# Side-chain edits in a nanobody against a Liquidambar formosana S-protein homolog

The target was an S-protein homolog from Liquidambar formosana, possibly a single domain of it.

Target sequence: MGPWHGYVLFFLLALSLTQSSVTASIFRKKHHVFIENGLDNYTLQAHCKSKDDDLGLHAIPPKGLFQWHFYGNFWLTTLFFCNTWWHSGQRVFDVYDMRNRELCNYCNYADCHWRAANDGVYLYNYENSSYMKMYEWVK

Starting nanobody (the binder), numbered sequentially along the chain: EVQLVESGGGLVQAGESLRLSCAASGSLAGADIAGWYRQPPGKQREGVAAISSDGIIKYAESVKGRFAISKANAKNTVYLQMNSLRPEDTAVYYCKVKLSGRFYWGQGTQVTVSS

All structures and changes in binding described here were predicted, and none was measured.

## The CDR3 and CDR2 loops

The first mutant carried K96R/S100G/G101S in CDR3. Binder Lys96 had packed against target Leu76 and hydrogen-bonded to the backbone of Leu76 and Met98, while binder Ser100 and Gly101 had only grazed the target. The edits were predicted to make the nanobody bind better, and all were kept.

Arg96 added a hydrogen bond to the backbone of target Trp75, plausibly because its guanidinium group can reach several carbonyls. Gly100 made no lasting contact, and Ser101 brushed target Tyr109. The pose also shifted, moving binder Arg45 away from the like charge of target Arg101, so no single edit could be credited.

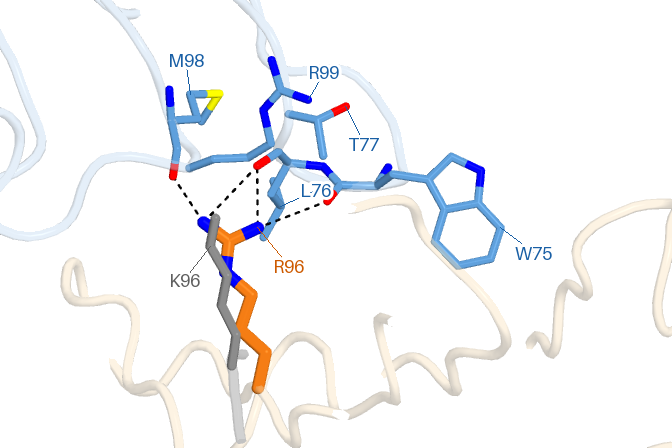
K96R beside target Trp75, Leu76 and Met98, with the old side chain in gray, the new one in orange and target residues in blue. Only one of the repeated predictions is pictured each time, with dashes for its possible hydrogen bonds; a bond that most other predictions lack is treated as absent in the text.

S52D replaced a CDR2 serine that had no stable contact with the target. Placed in the best design so far, it seemed unfavorable to predicted binding and was set aside. Asp52 only skimmed target Phe74, and may have paid for bringing a charge near that ring with little in return.

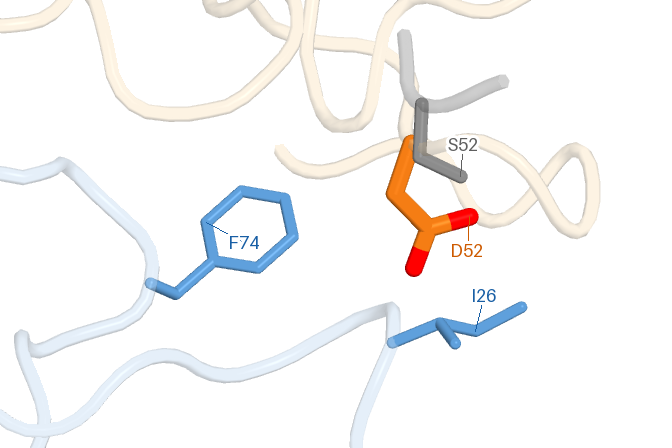
S52D with target Ile26 and Phe74.

Y59F/S101I/F103V altered binder Tyr59 and Ser101, which lightly touched target Trp75 and Tyr109 respectively, and Phe103, which packed against target Leu76, Met98, Cys104 and Tyr109. Computationally, this mutant bound far worse than the best design so far. No reliable complex emerged. Losing the well-packed phenylalanine was a likely cause, although the edits were not separated here.

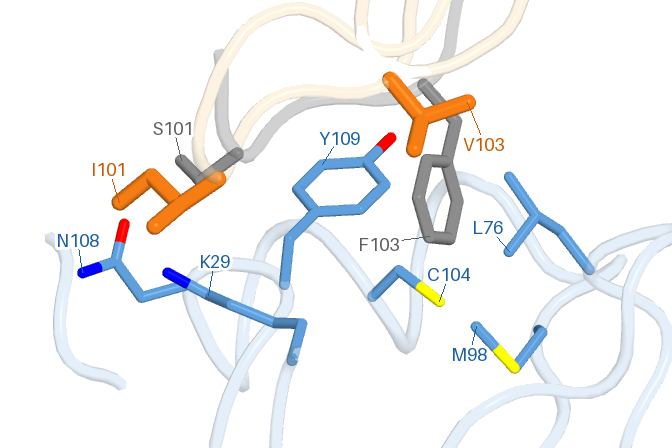
F103V and S101I with target Lys29, Leu76, Met98, Cys104 and Tyr109.

D54Y exchanged a CDR2 aspartate without persistent target contacts for a large aromatic residue. Once it was introduced, the modelled interaction weakened, and Asp54 stayed. The tyrosine made only glancing contact with target Ser21, Thr23, Ala24 and Ser25, small residues that probably offered the ring little burial.

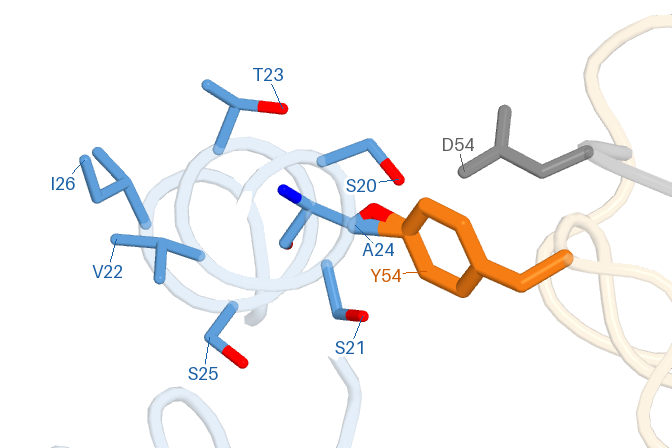
D54Y beside the target stretch from Ser20 to Ile26.

## The CDR1 loop

I33L changed the branching of a binder side chain that packed against target Phe74 and Leu76. The predicted binding outlook was positive, and the edit was carried forward. Leu33 had the same partners, so the contacts alone did not explain the gain. Leucine branches farther from the backbone and may have fitted this hydrophobic surface more comfortably.

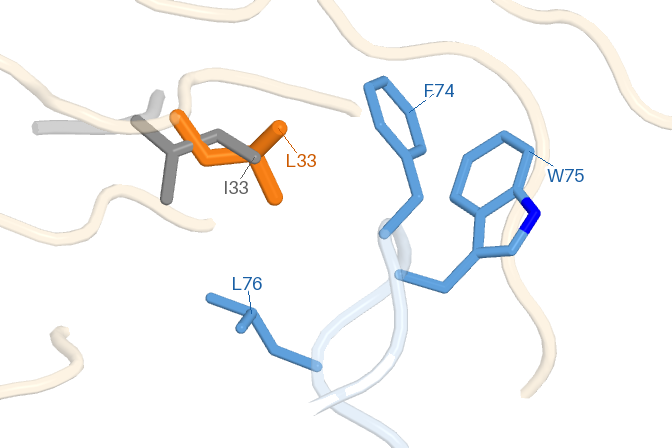
I33L with target Phe74, Trp75 and Leu76.

A31V enlarged a binder residue that had no regular contact with the target. The mutant was predicted to bind about as well as the best design so far and was not adopted. Val31 also stayed clear of the target, presumably leaving its extra methyl groups nothing to pack against.

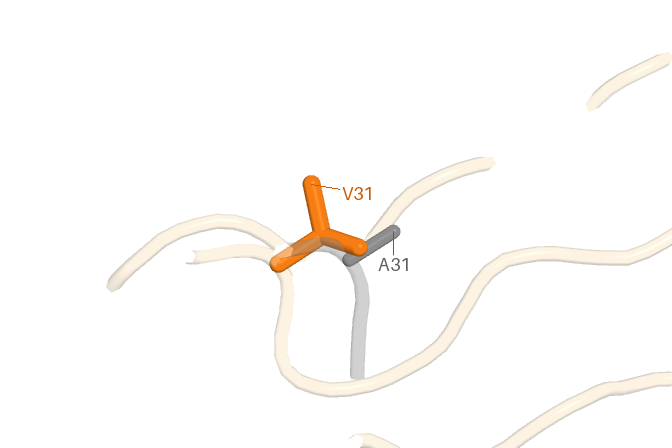
A31V, with no target residue close enough to be drawn.

L28I made a conservative exchange at another binder position away from the interface. It seemed inconsequential for predicted binding, and Leu28 was retained. Ile28 formed no steady contact either. A hydrogen bond from binder Arg102 to target Asn105 disappeared without evident cost, suggesting that it contributed little.

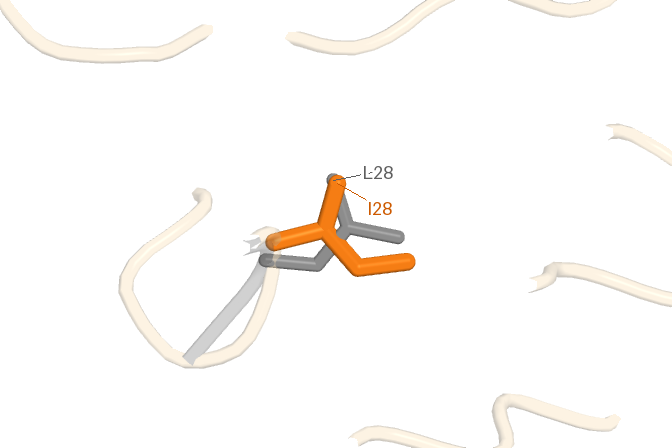
L28I, with no target residue near enough to be shown.

## Around target Tyr109, Phe74 and Trp75

R102M/F103A changed adjacent CDR3 residues. Binder Arg102 had hydrogen-bonded to target Asn105 and lain against Tyr109, and Phe103 had covered target Leu76, Met98, Cys104 and Tyr109. In the calculations, the mutant compared unfavorably with the best design so far and was dropped.

Both new residues packed against Tyr109, and the Ala103 backbone hydrogen-bonded to it, but their other contacts were gone. Since the Asn105 bond had appeared dispensable, the missing ring was the likelier cause, though neither edit was isolated.

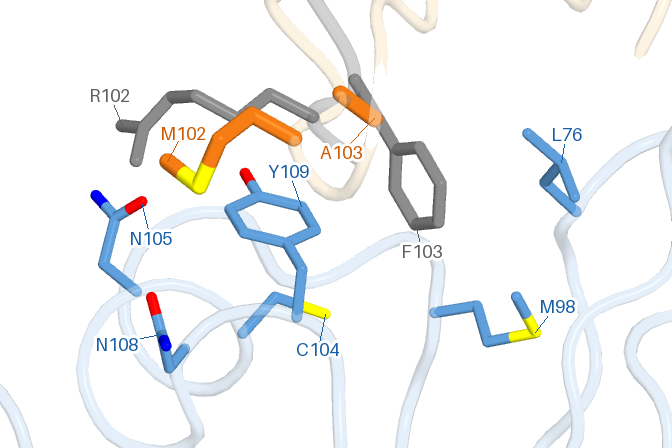
F103A and R102M with target Leu76, Met98, Cys104, Asn105 and Tyr109.

K58L replaced a CDR2 lysine that rested on target Phe74 and Trp75. With leucine in place, the predicted interaction weakened, and the lysine was kept. Leu58 met the same rings, so the contacts gave no clear reason. Lysine can lay its long chain along an aromatic face and offer it a positive charge, a combination that leucine may have been unable to replace.

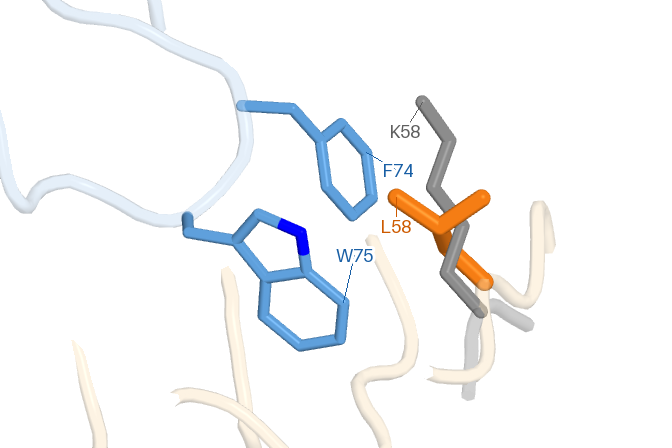
K58L with target Phe74 and Trp75.

A50Y/S53V/K58I was confined to CDR2, where binder Ala50 and Lys58 both packed against target Phe74 and Trp75, and Ser53 had no consistent partner. The computed outlook was strongly negative, and the edits were discarded. The mutant could not be placed on the target with confidence. Tyrosine may have crowded a space suited to alanine, and the lysine was again lost, but their shares were unknown.

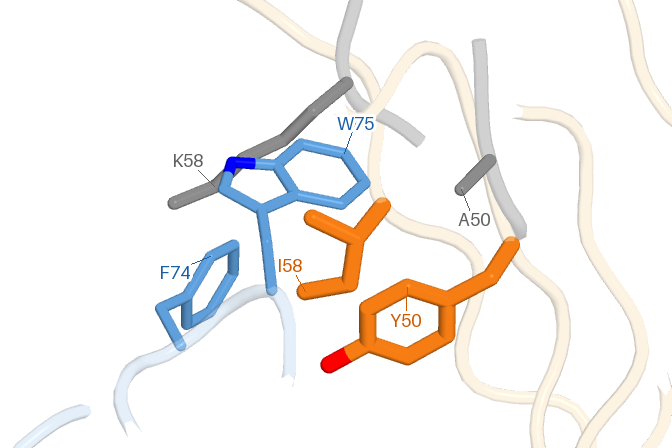
A50Y and K58I with target Phe74 and Trp75.

D54E lengthened the noncontacting CDR2 aspartate while preserving its charge. The nanobody was predicted to bind essentially no differently, and the edit was not kept. Glu54 likewise found no partner, and the bond from binder Arg102 to target Asn105 again lapsed without apparent penalty. Position 54 thus seemed to accept either acid more readily than a bulky ring.

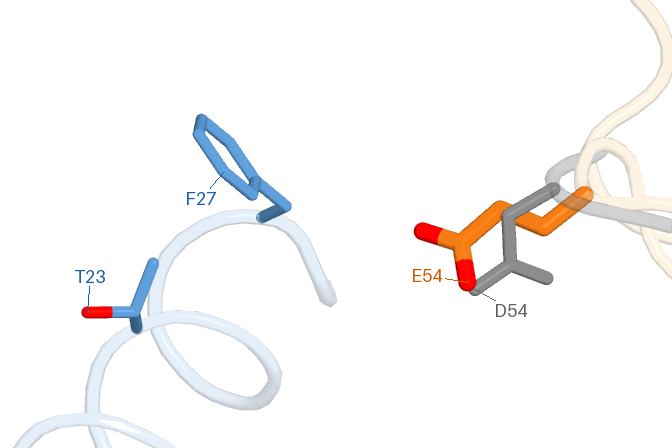
D54E with target Thr23 and Phe27.

S53V/F103D paired an edit at the noncontacting binder Ser53 with one at Phe103, whose ring lay on target Leu76, Met98, Cys104 and Tyr109. The combination seemed unfavorable to modelled binding and was not taken further.

Val53 packed against target Ile26, and other binder residues gained contacts with Ile26, Phe27 and Tyr109. Asp103 still met Tyr109 and made a backbone hydrogen bond to target Arg101, but lost the other packing, while binder Arg102 let go of Asn105 and Tyr109. A carboxylate was probably a poor substitute on this largely nonpolar patch, although the valine's effect was not separated.

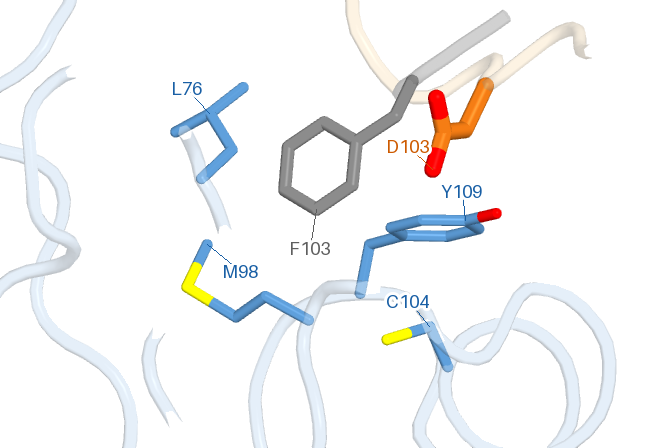
F103D with target Leu76, Met98, Cys104 and Tyr109.

## Between target Ile26, Leu76 and Met98

K98A shortened a CDR3 lysine that packed against target Leu76. Computationally, the mutant bound favorably compared with the best design so far and took its place. Ala98 scarcely reached Leu76, but binder Asp32 now packed against target Ser25 and Ile26 and hydrogen-bonded to the Ile26 backbone. Removing a long, charged side chain from hydrophobic surroundings may have let CDR1 settle closer.

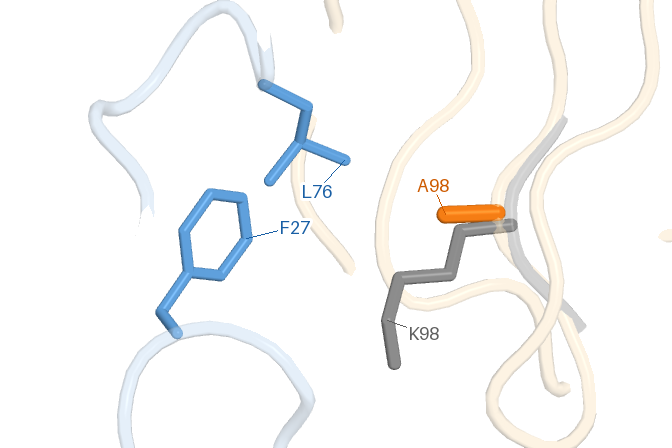
K98A with target Phe27 and Leu76.

L33H/R96K/R102N altered several contacting residues of the binder. Leu33 by now packed against target Phe27, Phe74 and Leu76, Arg96 bonded to the backbone of target Trp75, Leu76 and Met98, and Arg102 rested on Tyr109. Once these edits were introduced, the predicted interaction weakened sharply, and they were rejected.

No dependable pose was found. A polar histidine in the hydrophobic cluster and the loss of arginine's hydrogen-bonding reach were both plausible causes, and neither could be singled out.

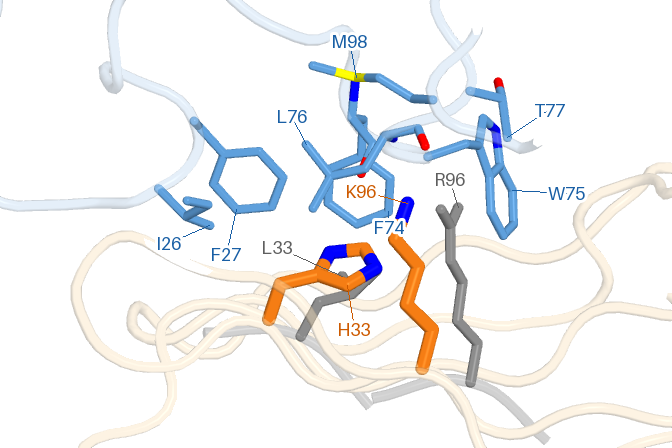
L33H and R96K with target Phe27, Phe74, Trp75, Leu76 and Met98.

D32N/S52D removed a negative charge from CDR1 and added one to CDR2. Binder Asp32 had contacted target Ser25 and Ile26, and Ser52 had just brushed Phe27 and Phe74. The predicted outlook was positive, and both edits were carried forward.

Asn32 packed against target Ser25 and Phe27, and Asp52 against Phe74. Binder Glu1 gained a salt bridge to target Arg101, and binder Gly100 formed a backbone-to-backbone hydrogen bond with Ile26. Binder Phe103 left Ile26 and Leu76 and gained contact with Arg101. S52D alone had been unfavorable in an earlier design, so the gain may have come from Asn32, from the pairing, or from the setting created by Leu33 and Ala98.

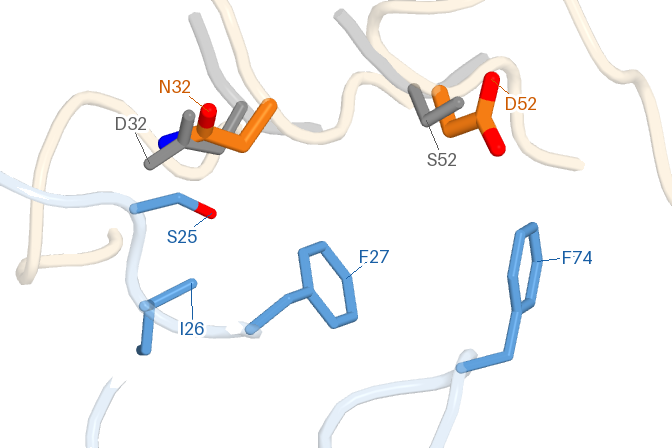
D32N and S52D with target Ser25, Ile26, Phe27 and Phe74.

G100A added a methyl group to the binder glycine whose backbone bonded to that of target Ile26. It was predicted to make the nanobody bind worse, and the glycine stayed. Ala100 lost the hydrogen bond and only grazed Ile26. This close approach probably required glycine's small size or its conformational freedom.

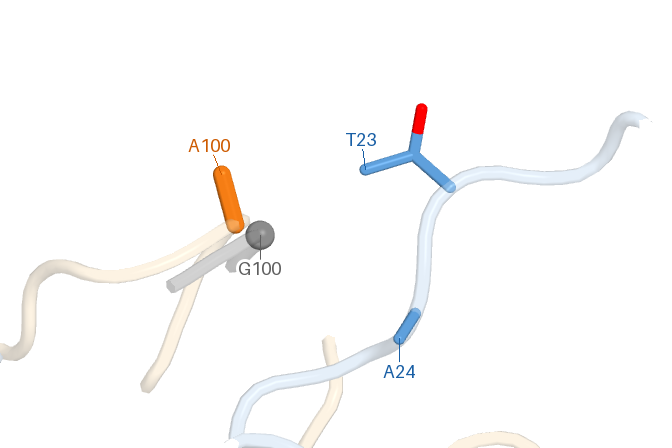
G100A with target Thr23 and Ala24.

F103V was made on its own, at a binder residue that packed against target Met98, Arg101, Cys104 and Tyr109 and bonded to Tyr109 through its backbone. It appeared highly unfavorable to predicted binding and was not kept.

Val103 retained only the packing on Tyr109. The salt bridge from binder Glu1 and the backbone bond from Gly100 also vanished, and new contacts from binder Gln44 and Trp105 to target Arg99 and Arg101 did not compensate. The ring seemed to anchor the wider interface, consistent with the poorer predictions for every mutant that lacked it.

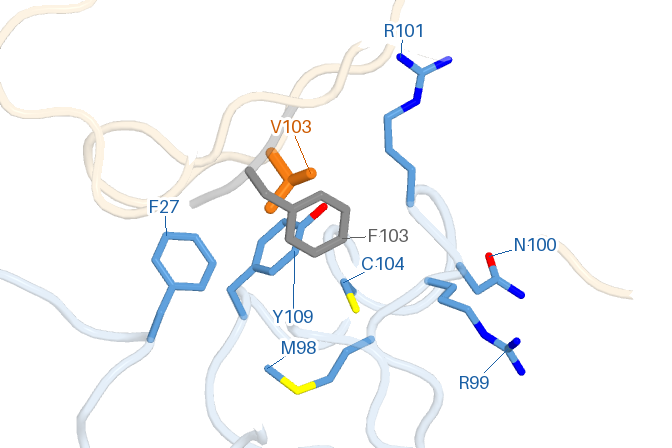
F103V with target Met98, Arg101, Cys104 and Tyr109.

## What the target wants from a binder

The best design overall carried D32N/I33L/S52D/K96R/K98A/S100G/G101S. It was predicted to bind far better than the starting nanobody, with a confidently modelled interface.

Its sequence: EVQLVESGGGLVQAGESLRLSCAASGSLAGANLAGWYRQPPGKQREGVAAIDSDGIIKYAESVKGRFAISKANAKNTVYLQMNSLRPEDTAVYYCRVALGSRFYWGQGTQVTVSS

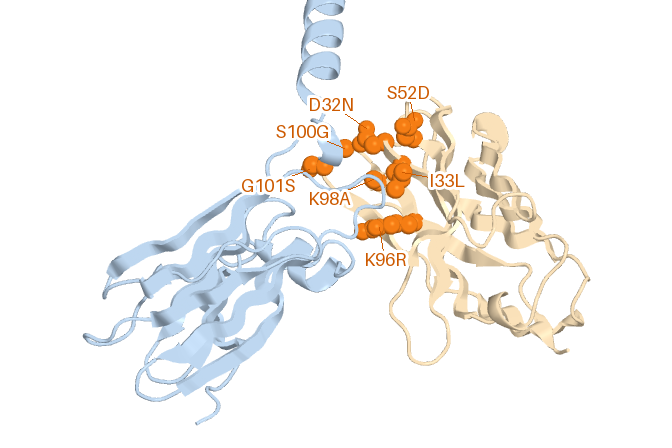
The whole final complex, with the target in pale blue, the binder in pale orange and side chains that differ from the start as orange spheres.

The predictions favored close packing around the target's Phe74, Trp75 and Leu76 loop. Leucine was preferred to isoleucine at binder position 33, and lysine to leucine at 58, while Ala50 and Tyr37 also lay against this loop. Binder Arg96 tied the backbone of Trp75 and Leu76 to that of target Met98, although its benefit was never isolated. The patch formed by target Met98, Arg101, Cys104 and Tyr109 called for a large aromatic residue, phenylalanine, at binder position 103.

Toward target Ser25, Ile26 and Phe27, the predictions favored room for a close approach, with alanine at binder position 98 and glycine at 100. Asp52 was favored only in the later design that also contained Asn32. The modest edits tried at noncontacting positions 28, 31 and 54 brought no predicted gain.

The predictions argued against shrinking Phe103, enlarging Gly100, and placing lysine at 98, leucine at 58 or tyrosine at 54. Bulk at binder position 50 and polarity at 33 were also suspect, though each was seen only in combination with other edits.